# Designing a nanobody against a Stenotrophomonas DUF6624 protein

The target is a DUF6624 domain-containing protein from Stenotrophomonas.

Target sequence: MNEVLRVDAQNTQRLDAIMKSMGWPRISAVGRKAADAAALLALHADRNPQFQRRALELMQPLVEIKEVNPEQFAYLWDRTHVPQRFGTQGGCHGTSWVPDEVEDPAQVESRRAAMGMRPLSDYVAIASEMLCRARQ

Starting nanobody, numbered sequentially along the chain: QVQLVESGGGLVQVGGSLRLSCVVSGSVSRDSLMGWYRQAPGKRREMVADISYDGITDYAGSVKGRFTISRDNAKKTSYLQMNNVKPEDTGVYYCRLLGILSYWGQGTQVTVSS

Predicted starting complex, target first:
């Protein structure tokens, strides 16, 4: 059981207040662990898509100055954009995880590498096992 | 296996109304986002509207005030009410279910005629 995933409405409300008054909680201001936790809260806030888009807006200029974990930015980008750019979203087709349409797919591996992400081909194997072939 | 089936597309006159439905079969996460997207000929697929499980909506600027998204969680169904349609609303409309996993319907054609 992951307690971070169970703490949602109150922590999301706190993060929203921080975002309105101070912008995104930068790694240099709050530390990597806290910044990563804030990004995870935004990623899991599917019940509030406007909040997710606002978080992405604030994170985007911080990626290049290394104030946001780039992999977490990539996941949130793909959660809020179609077609996706980094191949993080997909569904199960039988026992295989298949990514949704990727923009400019010949370049997806270089885009993932620039964000410090494992190759998409490796992720497909992992996601297939974890999400599509998991036992009951 | 999750499958999404759109219905309700067709020919509609400028200024008219049309209602699209998307029924999800299979397992659905209660934290899922349901959405409608469209693709006009020669254009990229674009978001039209989406709605959270709790009913929080968002709309593309081009459809605000004319389109309304709703969802019935018991029926695993989302609806897109299209009012006062314009020629630029022509395209293939896709429903989407987004949670830990992402699923798309096959699309339904909407054609706005003058």
């Amino acid at each position: 059981m992951n307690e971070v995933l169970r703490v949602d409405a109150q922590n999301t409300q706190r993060l929203d207040a921080i975002m309105k008054s101070m912008g995104w909680p930068r790694i240099s201001a709050v530390g990597r662990k806290a910044a990563d936790a804030a990004a995870l809260l935004a990623l899991h806030a599917d019940r509030n898509p406007q909040f997710q888009r606002r978080a992405l807006e604030l994170m985007q200029p911080l990626v290049e100055i290394k104030e946001v974990n780039p992999e977490q930015f990539a996941y949130l980008w793909d959660r809020t954009h179609v077609p996706q750019r980094f191949g993080t979203q997909g569904g199960c087709h039988g026992t295989s995880w298949v990514p949704d349409e990727v923009e400019d797919p010949a370049q997806v591996e270089s885009r993932r590498a620039a964000m410090g992400m494992r190759p998409l081909s490796d992720y497909v194997a992992i996601a297939s096992e974890m999400l599509c072939r998991a036992r009951q | 296996q999750v499958q999404l089936v759109e219905s309700g597309g067709g020919l509609v006159q400028v200024g008219g109304s049309l209602r699209l439905s998307c029924v999800v079969s299979g397992s659905v996460s209660r934290d899922s986002l349901m959405g409608w997207y469209r693709q006009a000929p020669g254009k990229r697929r674009e978001m039209v509207a989406d709605i959270s499980y709790d009913g929080i909506t968002d709309y593309a600027g081009s459809v605000k005030g004319r389109f309304t998204i709703s969802r019935d969680n018991a029926k695993k169904t989302s609806y897109l009410q299209m009012n006062n349609v314009k020629p630029e609303d022509t395209g293939v409309y896709y429903c989407r279910l987004l949670g830990i996993l992402s699923y798309w319907g096959q699309g339904t054609q909407v054609t706005v005629s003058s």

All structures and outcomes here are computed rather than measured, with each substitution's effect inferred from how a structure prediction model scores the interface.

1. The first candidate carries Arg30→Pro/Asp54→Glu/Leu101→Ser. In the starting nanobody, Arg30 in CDR1 grazes target Arg47, Asp54 in CDR2 forms a salt bridge with that arginine, and Leu101 in CDR3 lies against target Gly91, Cys92 and Leu131. The candidate is a poorer predicted binder and is set aside. Glu54 keeps the salt bridge, but Ser101 hardly reaches the target, and neighbouring Ser102 loses its backbone hydrogen bond to target Gly91. Removing the leucine's nonpolar bulk is a plausible cause, although the other substitutions may contribute.

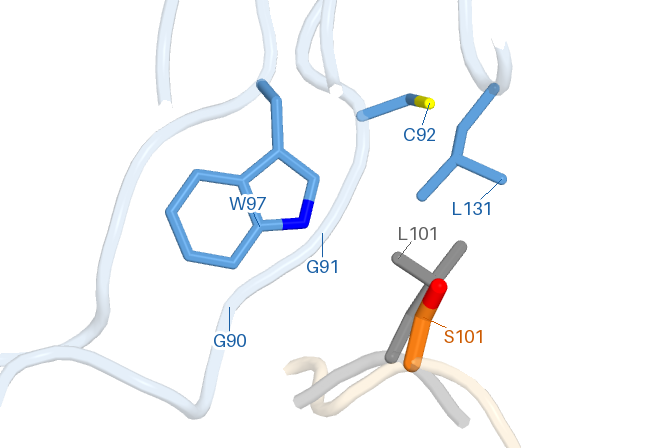
Leu101→Ser near target Gly90, Gly91, Cys92 and Leu131, with the old side chain in gray, the new one in orange and target residues in blue. Each close-up shows one of several predicted models, with close polar atoms joined by dashes; the text counts only contacts that most of the models share.

2. Ser52→His/Gly99→Lys/Tyr103→Trp replaces three binder residues that make hydrogen bonds: Ser52 to the backbone of target Arg47, Gly99 through its own backbone to target Arg79, and Tyr103 to the backbone of target Cys92. The modelled interface deteriorates sharply, so the starting design stays. The nanobody cannot be placed reliably, leaving its new contacts unknown. All three replacements are larger and may crowd these close approaches.

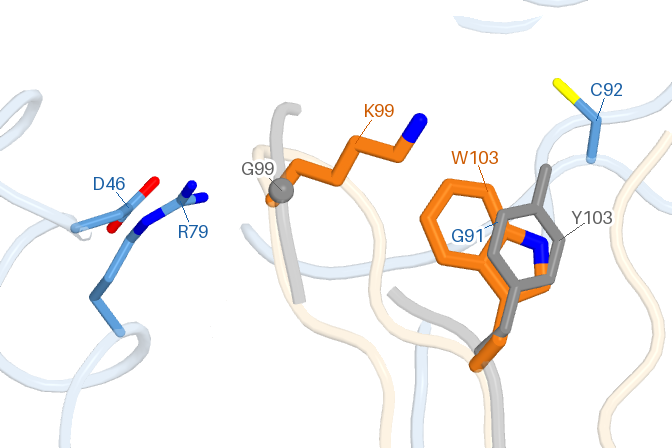
Gly99→Lys/Tyr103→Trp overlaid on the earlier design's pose, with target Asp46, Arg79, Gly91 and Cys92.

3. Next comes Tyr53→Phe/Asp58→Thr/Leu98→Arg. In CDR2, Tyr53 has no consistent partner, while Asp58 touches target Gln50 and pairs with target Arg53; in CDR3, Leu98 rests against target Arg79. This candidate is far superior by the score and becomes the best design so far. Arg98 forms a salt bridge with target Asp46 and hydrogen bonds to target Gln52 and the Arg79 backbone, despite the nearby positive charges of target Arg53 and Arg79. Phe53 remains unengaged, Thr58 makes only light contact, and framework Arg44 gains a salt bridge to target Glu103. Arginine's reach to polar partners that leucine cannot use probably explains much of the gain, but its effect is not isolated.

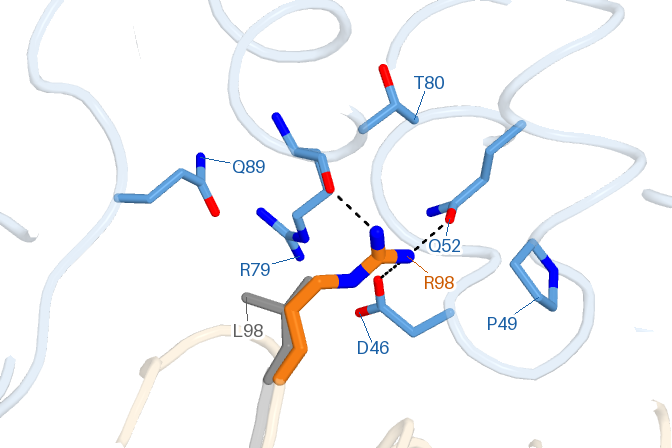
Leu98→Arg among target Asp46, Pro49, Gln52 and Arg79.

4. Leu33→Ile, made on candidate 3, alters a CDR1 residue that sits against target Pro49 in a helix. The substitution is predicted to impair binding and is dropped. Ile33 touches both Pro49 and Asp46 of the target, while binder Arg98 loses its hydrogen bond to target Gln52 and its packing against target Arg79. Branching closer to the backbone may disturb the arginine's position, so an added contact need not be a net gain.

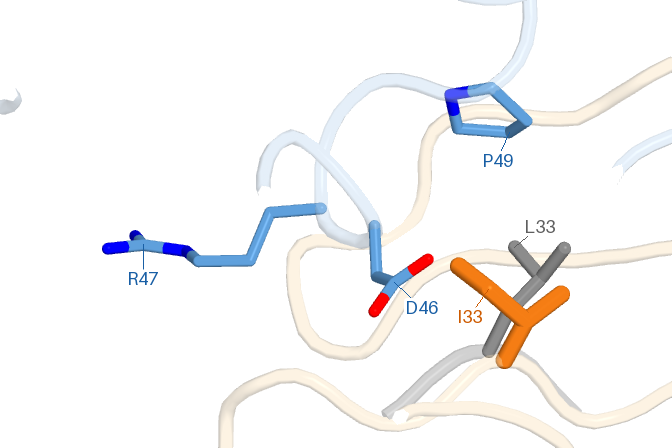
Leu33→Ile beside target Asp46, Arg47 and Pro49.

5. Ser52→Tyr/Arg98→Ala/Tyr103→Phe changes the serine bonded to target Arg47, the arginine paired with target Asp46 and the tyrosine bonded to target Cys92. The result is a much poorer predicted binder, and candidate 3 stands. The nanobody adopts a different pose, with Tyr52 against target Gly23, Leu58 and Pro61, Ala98 in faint contact and Phe103 without a steady partner. Losing several polar anchors together probably makes the original site less favourable.

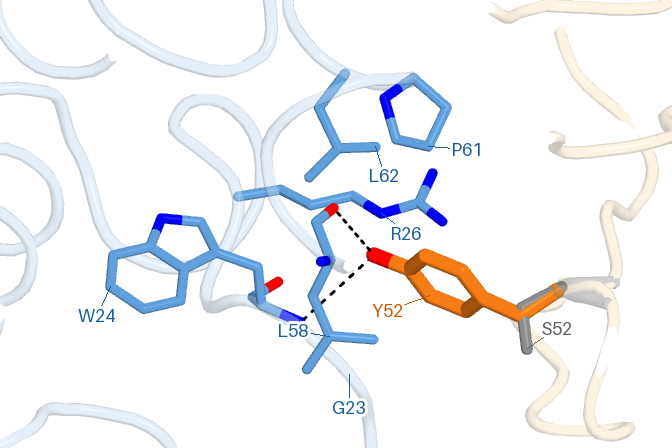
Ser52→Tyr near target Gly23, Leu58 and Pro61, with the earlier binder overlaid on this candidate's pose.

6. Asp31→Tyr replaces a CDR1 residue lying against target Leu5 and Arg47. The modelled interface improves, making this the best design so far. Tyr31 rests on target Arg47, and elsewhere binder Ile56 gains contact with target Asn48 and binder Gln1 bonds to the backbone of target Gly94. An aromatic ring offers arginine a broad packing surface, which may help, as may a small adjustment across the interface.

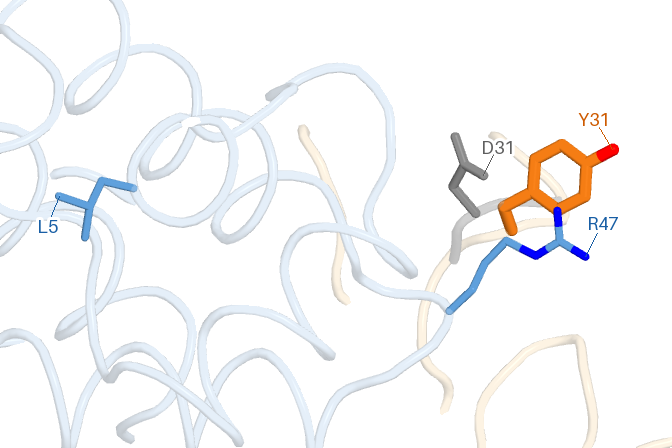
Asp31→Tyr with target Leu5 and Arg47.

7. Leu33→Tyr/Arg96→Gly/Leu101→Met is built on candidate 6. There, Leu33 touches target Pro49, Arg96 in CDR3 forms a salt bridge with target Asp100, and Leu101 meets target Gly91, Cys92 and Leu131. The combination is predicted to impair binding severely and is discarded. No dependable pose emerges. Glycine cannot keep the salt bridge and may loosen CDR3, but either leucine replacement could also be responsible.

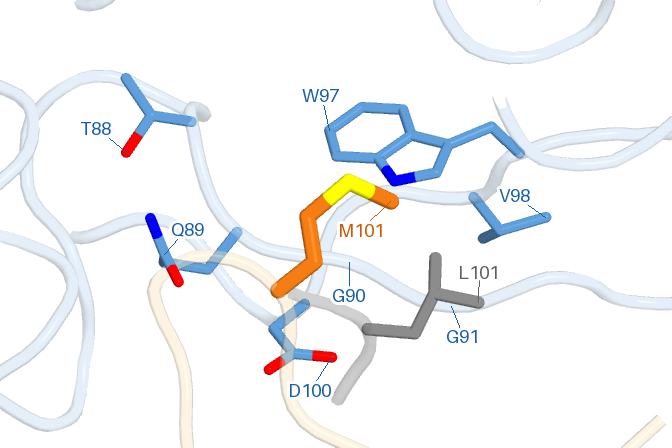
Leu101→Met overlaid on the earlier design's pose, near target Gly90, Gly91, Trp97 and Asp100.

8. Ile100→Val shortens a CDR3 side chain that only brushes target Asp46, Arg79, Gly90 and Leu131. Predicted binding is essentially unchanged, and isoleucine is retained. Valine makes the same faint contacts, suggesting that the extra carbon contributes little.

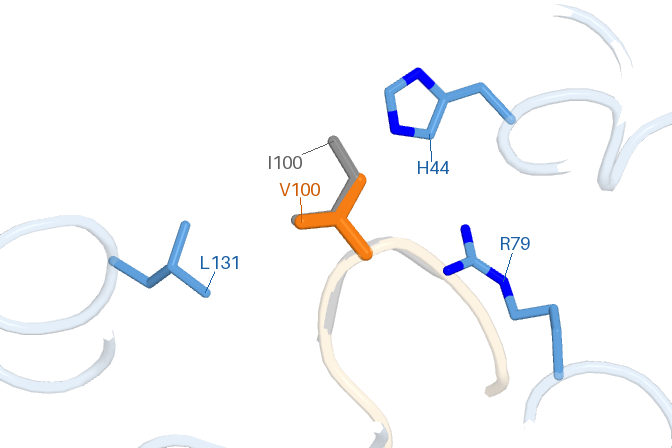
Ile100→Val near target His44, Arg79 and Leu131.

9. Leu101→Tyr changes only the leucine that lies against target Gly91 and Cys92, in a strand, and target Leu131, in a helix. By the score the candidate is far inferior, so leucine stays. With no trustworthy pose, contacts cannot explain the result, though a long, rigid ring may fit this spot less well than a compact aliphatic chain.

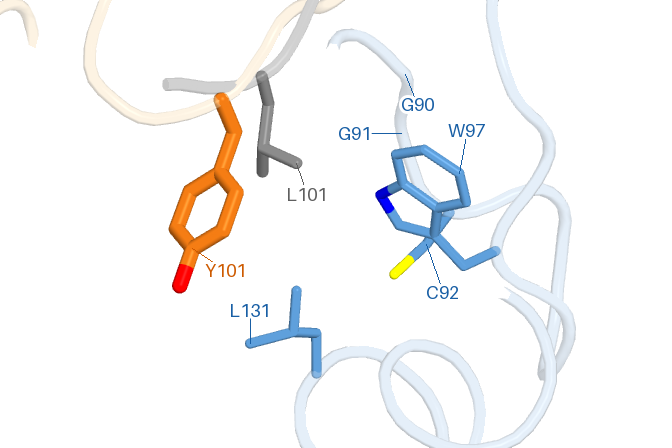
Leu101→Tyr with target Gly91, Cys92, Trp97 and Leu131.

10. Leu33→Val/Phe53→Leu/Arg98→Asn alters the leucine on target Pro49, a phenylalanine that skims target Arg47, and the arginine linking target Asp46, Gln52 and Arg79. The modelled interface deteriorates greatly, and none of these is kept. Val33 contacts target Asp46 instead of Pro49, and Leu53 has no stable contact. Asn98 retains only the bond to the target Arg79 backbone, while binder Gly99 and Ile56 lose their holds on target Arg79 and Asn48, respectively. Short, neutral asparagine seems unable to sustain arginine's network, although valine may share the blame.

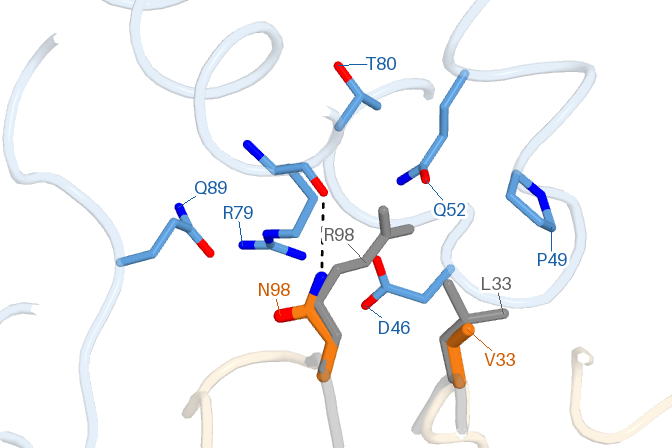
Leu33→Val/Arg98→Asn among target Asp46, Pro49, Gln52 and Arg79.

11. Tyr103→Phe removes the hydroxyl from a CDR3 residue that lies on target Gly91 and Cys92 and hydrogen bonds to the Cys92 backbone. This is a far poorer predicted binder, and tyrosine is kept. Phe103 scarcely meets target Cys92. Binder Gln1 and Ile56 lose the contacts gained in candidate 6, and binder Thr58 switches its hydrogen bond from target Arg53 to Gln50. Since only the hydroxyl differs, it probably holds the ring against the strand and helps seat the whole nanobody.

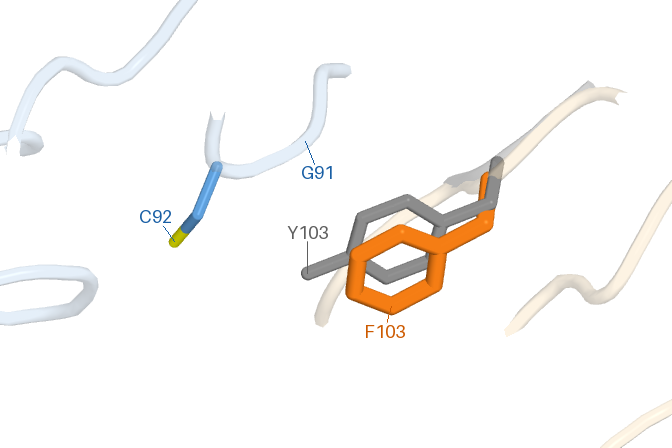
Tyr103→Phe beside target Gly91 and Cys92.

12. In Leu33→Tyr/Phe53→Asn/Tyr103→Phe, the original residues respectively touch target Pro49, graze target Arg47 and bond to target Cys92. The substitutions are predicted to impair binding greatly and are not carried forward. The pose is too uncertain to interpret. Tyr103→Phe is costly by itself in candidate 11, so little can be concluded about the other two.

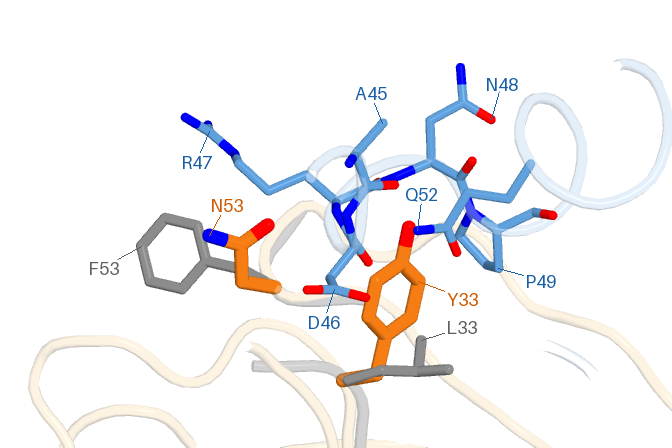
Leu33→Tyr/Phe53→Asn overlaid on the earlier design's pose, with target Asp46, Arg47, Asn48 and Pro49.

13. Ile100→Leu/Leu101→Phe/Tyr103→Arg changes the lightly engaged isoleucine and both CDR3 side chains that cover target Gly91 and Cys92. The candidate is much inferior by the score, leaving the best design so far unchanged. It has no reliable placement. An aromatic ring at binder position 101 may again fit poorly, and arginine may be no substitute for the tyrosine's ring and hydroxyl.

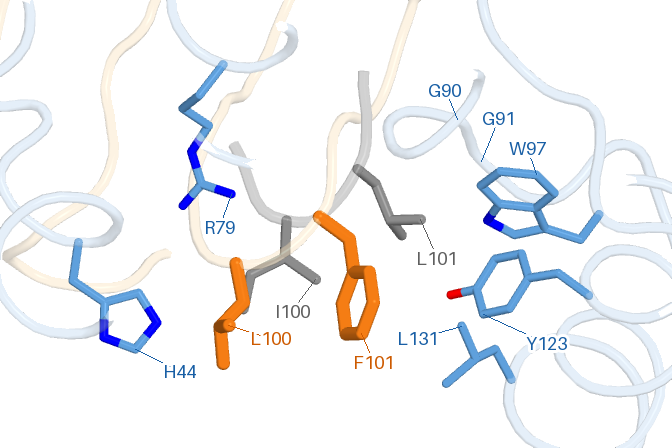
Ile100→Leu/Leu101→Phe near target Arg79, Gly91, Trp97 and Leu131.

14. Asp50→Gly/Ser52→Arg/Thr58→Glu lies wholly in CDR2. Asp50 forms a salt bridge with target Arg53, Thr58 now hydrogen bonds to the same residue, and Ser52 bonds to the target Arg47 backbone. A much poorer predicted binder results and is set aside. Its contacts cannot be assigned with confidence. Loss of the Asp50 salt bridge and a bulky positive residue beside target Arg47 are both possible causes.

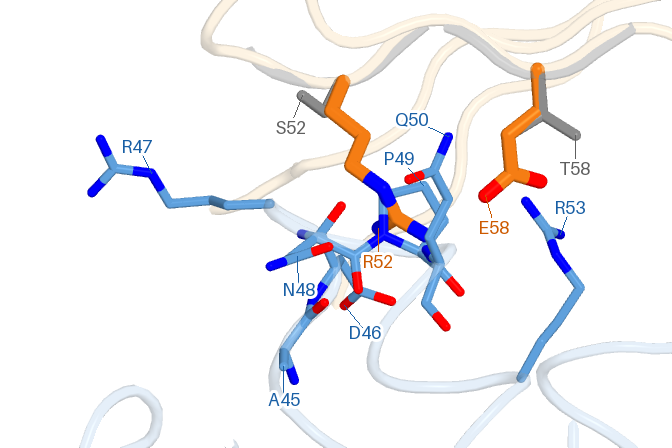
Ser52→Arg/Thr58→Glu overlaid on the earlier design's pose, with target Arg47, Pro49, Gln50 and Arg53.

15. Thr58→Tyr replaces the threonine that touches and hydrogen bonds to target Arg53. The modelled interface deteriorates severely, so threonine remains. Tyr58 lies against target Gln50 and Arg53 without that bond, and binder Ile56 loses contact with target Asn48. Binder Arg98 also no longer sits close to target Arg53, suggesting that the large ring rearranges this patch.

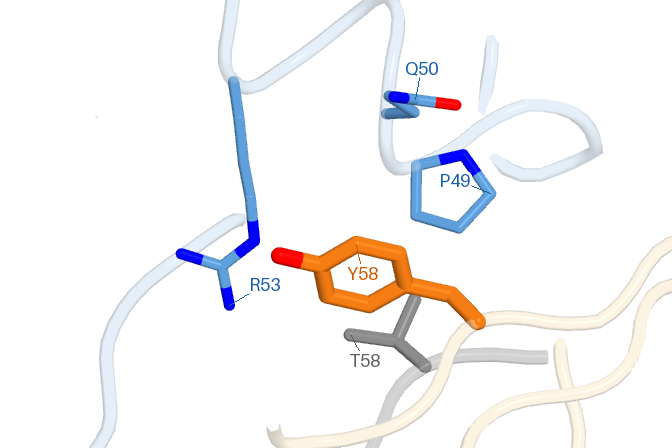
Thr58→Tyr beside target Pro49, Gln50 and Arg53.

The best design overall is candidate 6, which carries Asp31→Tyr/Tyr53→Phe/Asp58→Thr/Leu98→Arg. It is a far better predicted binder than the starting nanobody, and its interface is modelled with confidence.

Final sequence: QVQLVESGGGLVQVGGSLRLSCVVSGSVSRYSLMGWYRQAPGKRREMVADISFDGITTYAGSVKGRFTISRDNAKKTSYLQMNNVKPEDTGVYYCRLRGILSYWGQGTQVTVSS

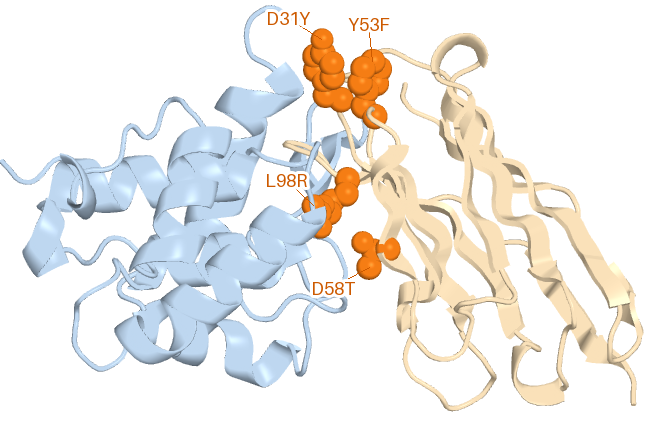
The whole final complex, with the target in pale blue, the binder in pale orange and side chains that differ from the start as orange spheres.

Against this target, the predictions favour a binder that holds two patches. Along the target's Gly90–Cys92 strand, they favour aliphatic Leu101, backbone pairing through Ser102, and Tyr103 with its hydroxyl, while binder Arg96 and Trp104 engage target Asp100. At the charged patch spanning target Asp46 to Arg53, they favour long, positive Arg98 reaching the aspartate and acidic Asp50 and Asp54 meeting the arginines. Aromatic Tyr31, Leu33 and the small polar Ser52 and Thr58 complete the binder's side of this patch.

Single substitutions support the choices at binder positions 31, 33, 58, 101 and 103, and show that position 100 tolerates valine; the rest are inferred from contacts or combined substitutions. The predictions argue against isoleucine at 33, tyrosine at 58 or 101 and phenylalanine at 103, and, less certainly, against enlarging Ser52, shortening Arg98 or removing the salt bridges of Asp50 and Arg96.